User: The target is an EfeO-type cupredoxin-like domain-containing protein from bacteria: MNNFAFSPGEIVVKPGAKISVTNQDNVGHSFTSDDGQSFDTGVLSQGKSATVTAPTTPGTYPFHCTPHPNMQGTLVVKE

The starting design is an 82-residue minibinder: QIRENYDIALIIMWPDKNGKIPGMLAIAFDKEDKSKPYFEIISGAELTEEILDKVELDDELSEEDKEAMKEAIEEAKKLLNQ

Where do they meet?

Model: The binder's first strand pairs with the target's backbone from Lys18 to Asp25, and its side chains reach target residues including Ile19, Val21 and Phe31. Every structure and binding outcome here comes from computation rather than experiment.

User: If the starting design acquires N5Y, K54R and D65Y, which way does binding move?

Model: Probably nowhere, so these changes are dropped. Binder Tyr5 stays against target Lys14 and Lys78 but loses asparagine's hydrogen bonds, while Arg54 only grazes target Gln24. Binder Tyr65 replaces a salt bridge to target Lys18 with packing. New contacts elsewhere may compensate.

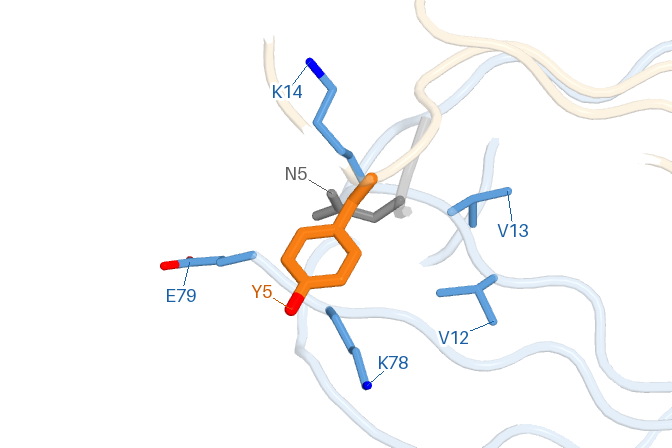
N5Y near target Lys14, Lys78 and Glu79, with the old side chain gray, the new one orange and target residues blue. Each close-up shows one of several predicted models, with close polar atoms joined by dashes; the text follows the consensus of the predictions, so the two can differ.

User: Would L10T, S43E and D58S make the binder better?

Model: Probably not; it looks unchanged. Binder Thr10 and Glu43 give up packing on target Ser20 and Phe6, respectively. Binder Ser58 leaves target Ala50 but still hydrogen-bonds to Thr51. The starting design stays.

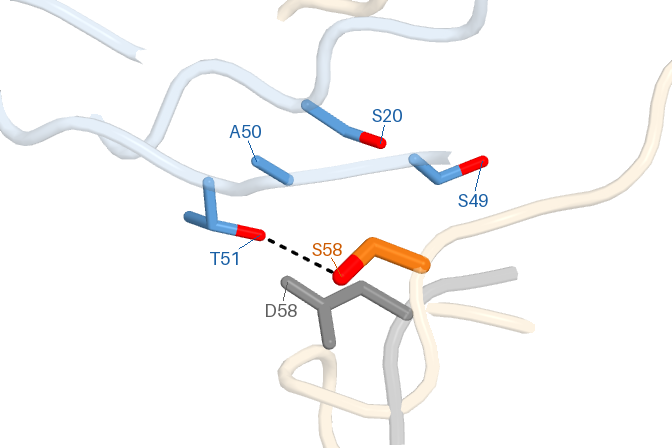
D58S near target Ser49, Ala50 and Thr51.

User: Would the W14Y variant be preferred for engaging the target?

Model: Yes, it is predicted to bind far better and becomes the best design so far. Either ring at binder position 14 merely brushes target Gln24 and Asp25, so direct contact doesn't explain this. Binder Met13 now reaches target Phe31 and Met71, and binder Met24 reaches Met71 too. The smaller ring may let its neighbors settle.

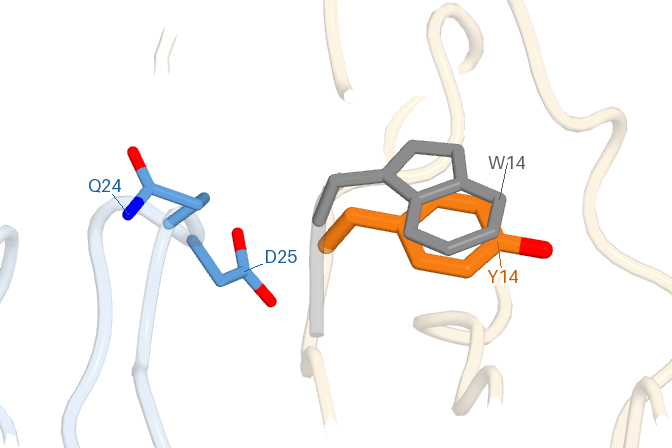
W14Y beside target Gln24 and Asp25.

User: How would binding shift with F39N, E56L and E60G?

Model: It would likely weaken. Binder Asn39 gains a hydrogen bond to target Val12, Leu56 keeps its backbone bonds to target Thr22 and Ser49, and position 60 has no lasting contact. However, the binder repositions and its Tyr6 unpairs from target Lys14. No single change can be blamed.

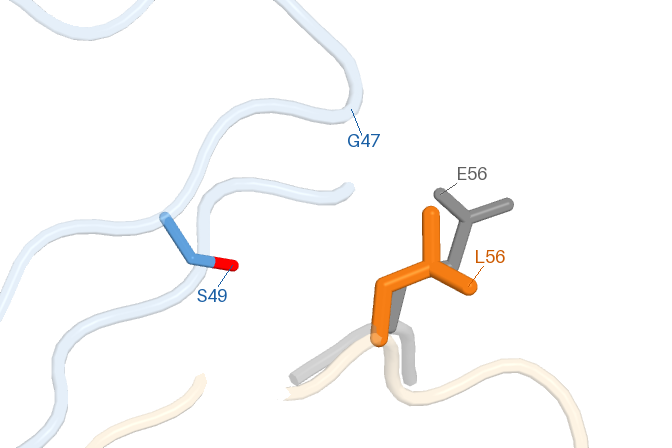
E56L near target Gly47 and Ser49.

User: Is the A76F variant predicted to bind less well than the best design so far?

Model: No, comparable binding is predicted, and Ala76 stays. Neither residue at this position in the binder's second helix makes steady contact with the target. Binder Met13 loses target Phe31 and Met71, so those contacts alone don't decide the outcome.

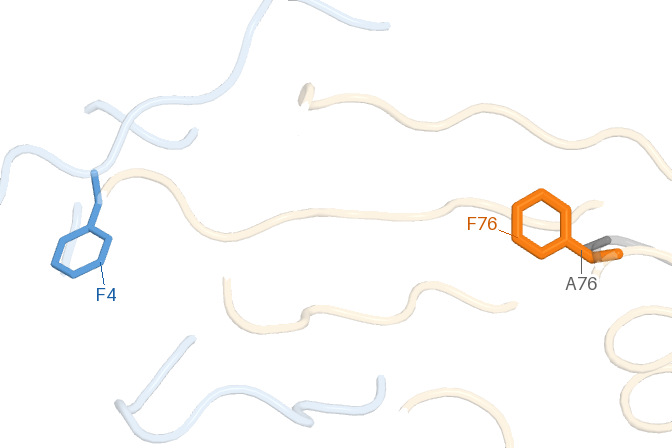
A76F, shown with target Phe4.

User: Does M13H improve complementarity at the interface?

Model: No, predicted binding worsens. Binder His13 keeps the backbone pairing and the contact with target His29, and adds Asn23, but loses Val21, Ser30, Phe31 and Met71. A rigid, polar ring probably suits this largely hydrophobic patch less than flexible methionine does.

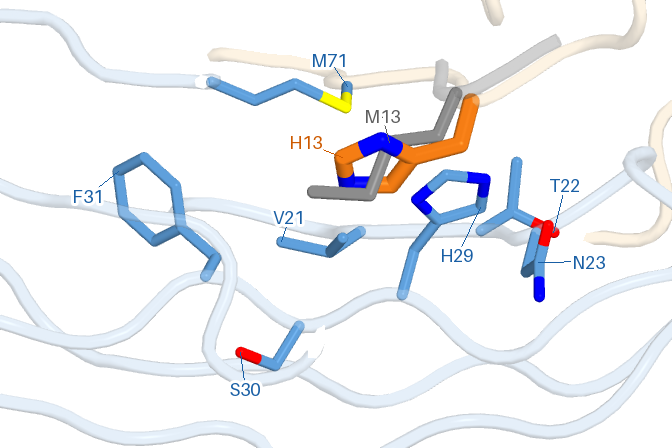
M13H among target Val21, Asn23, His29, Phe31 and Met71.

User: If the best design so far acquires E4Q, L10M and Y14W, which way does binding move?

Model: Sharply downward, most likely. Binder Gln4 loses a faint contact, Met10 only skims target Ser20 where leucine packed, and Trp14 remains peripheral. Binder Met13 loses target Phe31, and binder Ile42 loses target Gly9 and Ile11. Undoing the earlier tyrosine gain plausibly contributes, though it isn't isolated here.

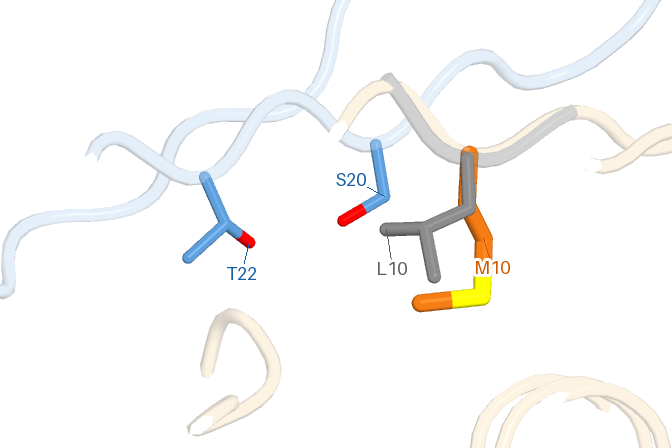
L10M near target Ser20 and Thr22.

User: Would I11L, P15L and L61F make the binder better?

Model: Probably not; it looks worse. Binder Leu11 and Phe61 keep their predecessors' partners, and Leu15 adds target Val27. Yet binder Met13 loses its backbone bond to target Asp25, and binder Pro22 leaves target His29. Together, the changes may disturb the end of the paired strand.

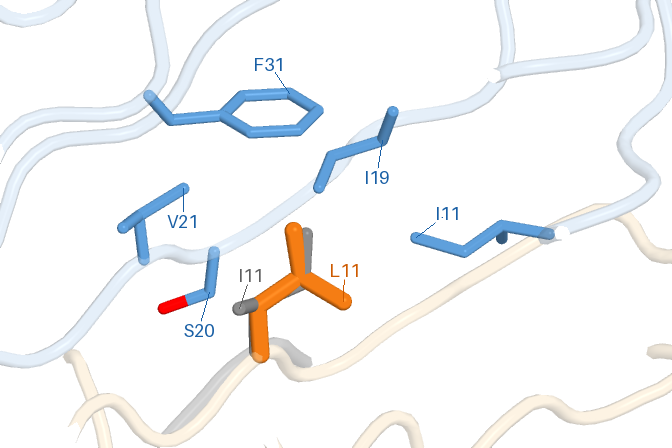
I11L against target Ile11, Ile19, Val21 and Phe31.

User: Would the D58V variant be preferred?

Model: No, the best design so far is predicted to bind better. Binder Val58 still rests on target Ser49 and Ala50, but cannot make aspartate's hydrogen bonds to Thr51. Serine kept a bond there in a variant that held level, suggesting that this loop position needs hydrogen bonding more than charge.

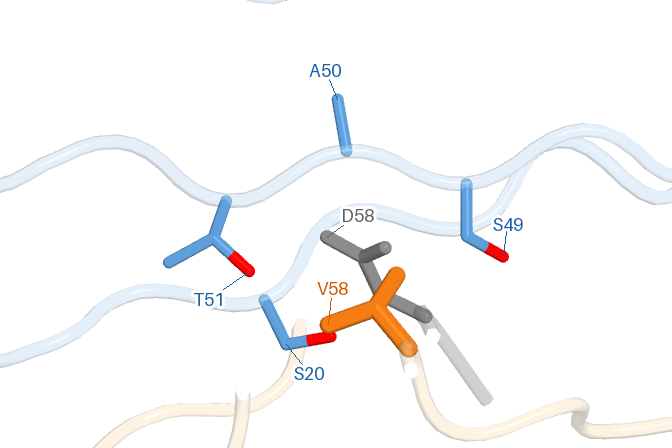
D58V near target Ser49, Ala50 and Thr51.

User: How would binding shift with M13T, Y14W and E40I?

Model: It would likely weaken. Binder Thr13 hydrogen-bonds to target Asn23 but falls short of Val21, Phe31 and Met71. Binder Trp14 stays marginal, while Ile40 trades a hydrogen bond to target Ser7 for packing from Gly9 to Ile11. The lost reach at position 13 echoes histidine, though the other changes may share the cost.

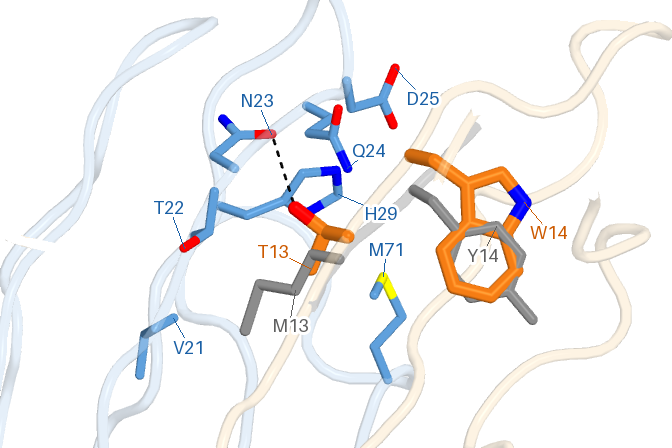
M13T and Y14W near target Val21, Asn23, Gln24, Asp25 and His29.

User: Would the A9F variant be expected to bind less well?

Model: Yes, weaker binding is predicted. Binder Phe9 keeps its backbone pairing and adds packing on target Ile11, Val13 and Ile19. But binder Ile11 loses target Ile11, and binder Met13 loses target Phe31 and Met71. The bulky ring probably crowds a spot that alanine fits.

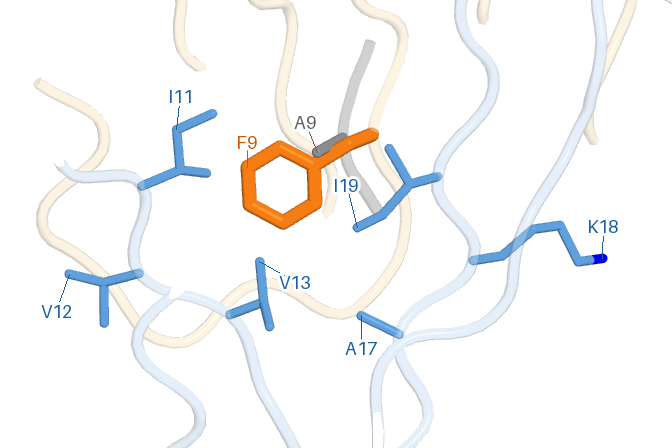
A9F against target Ile11, Val13 and Ile19.

User: Does P15E improve complementarity?

Model: No, predicted binding is about the same, so proline stays. Binder Glu15 packs on target Asp25 as proline did and gains a hydrogen bond to Asn26. Repulsion between the neighboring negative charges may cancel that benefit.

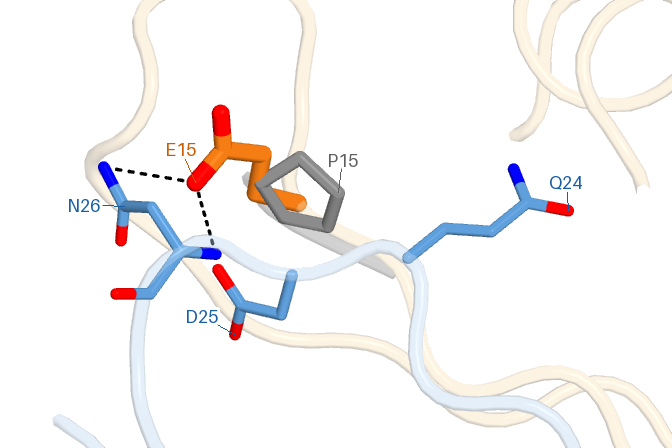
P15E beside target Asp25 and Asn26.

User: If the binder acquires I12T, which way does binding move?

Model: Downward, most likely. Binder Ile12 packs on target Thr22, whereas Thr12 gives that up for a hydrogen bond to Gln24. Both residues are branched and suit strands, so the lost nonpolar contact is the likelier cause.

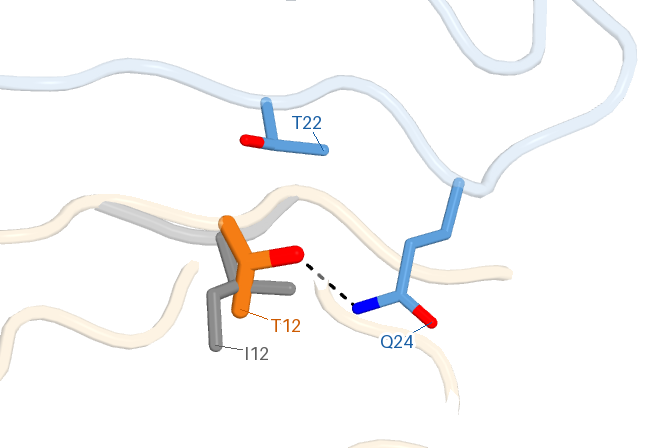
I12T near target Thr22 and Gln24.

User: Would E4N, I8M and P15R make the binder better?

Model: Probably, yes, and this variant becomes the best design so far. Binder Arg15 adds a salt bridge to target Asp25, which proline could not form. Binder Asn4 touches the target only lightly, and Met8 is looser on target Lys18 than isoleucine was. The charge pairing is an appealing explanation, but no variant isolates it.

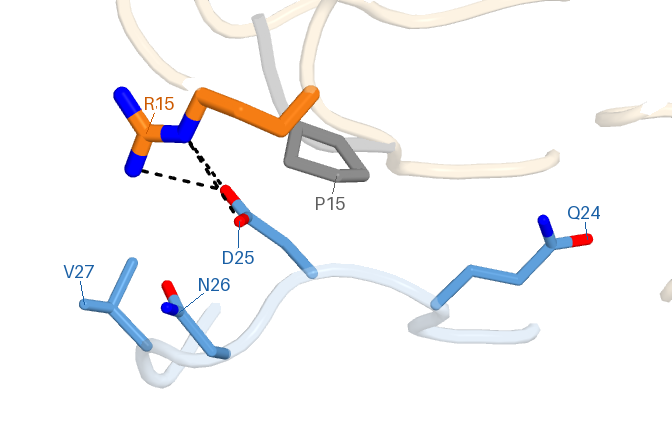
P15R near target Gln24, Asp25 and Asn26.

User: Would the I41K variant be preferred?

Model: No; neither is predicted to bind better, so isoleucine stays. Binder Lys41 abandons the packing on target Phe4, and binder Glu40 loses a hydrogen bond to target Glu10. These contacts from the binder's third strand seem to matter little.

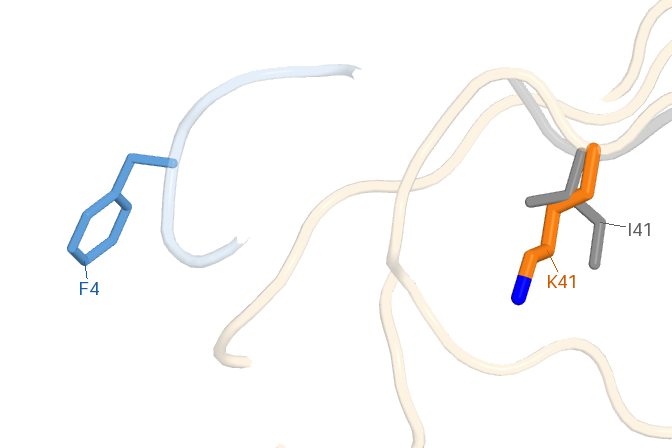
I41K, shown with target Phe4.

User: How would binding shift with Y6D, I12W and D58K?

Model: It would likely weaken greatly. Binder Asp6 loses tyrosine's packing on target Val12 and backbone pairing with Lys14. Binder Lys58 bonds to target Gly47 instead of Thr51, while Trp12 keeps isoleucine's partners. The binder also shifts, perhaps because separate anchors give way together.

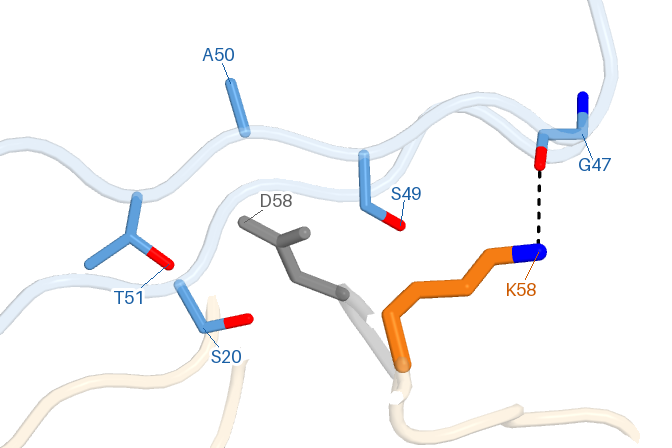
D58K near target Gly47, Ser49 and Thr51.

User: Is a variant with Y14W, F39A and I42S predicted to bind less well?

Model: No, comparable binding is expected, and the changes are not kept. Binder Ala39 leaves target Phe4, and Ser42 trades target Gly9, Ile11 and Phe63 for Phe6 and a hydrogen bond to Ala5. Binder Trp14 again makes little contact. New hydrogen bonds from binder Asn4 may compensate, so tyrosine's advantage could depend on context.

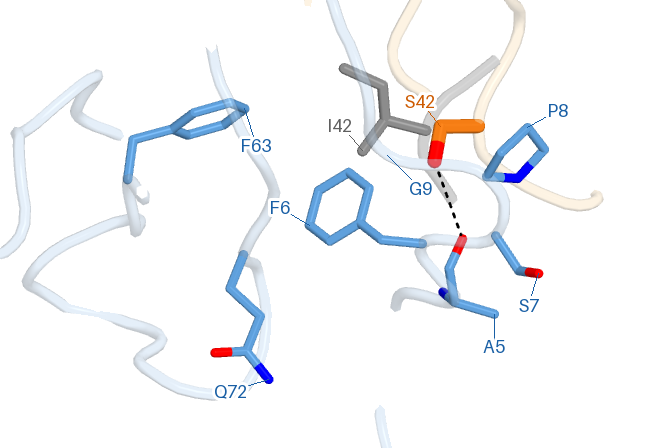
I42S near target Ala5, Phe6, Gly9 and Phe63.

User: Which design is best overall?

Model: The one carrying E4N, I8M, W14Y and P15R, which is predicted to bind far better than the start, with a confidently modelled interface: QIRNNYDMALIIMYRDKNGKIPGMLAIAFDKEDKSKPYFEIISGAELTEEILDKVELDDELSEEDKEAMKEAIEEAKKLLNQ

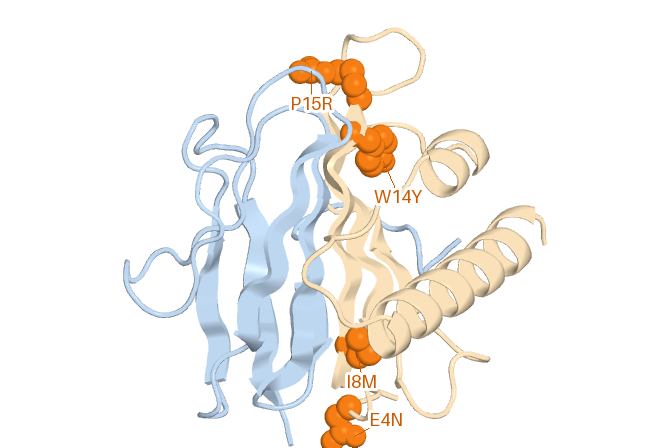
The final complex, with the target pale blue, the binder pale orange and side chains that differ from the start as orange spheres.

User: What does this target want from a binder?

Model: The predictions favor a strand paired along target Lys18 to Asp25, extended by binder Tyr6 pairing with target Lys14. On that strand, they favor small Ala9 beside target Ile19, and nonpolar Ile11 and Met13 against target Val21 and Phe31. Binder Ile12 suits target Thr22, and binder position 58 favors a short hydrogen-bonding side chain facing target Thr51.

Tyrosine at binder position 14 gives the clearest predicted gain, apparently indirectly. Arginine at 15 complements target Asp25, though its own contribution is uncertain. The predictions argue against a bulky ring at 9, polar replacements at 12 or 13, and losing the hydrogen bonding from 58 to target Thr51.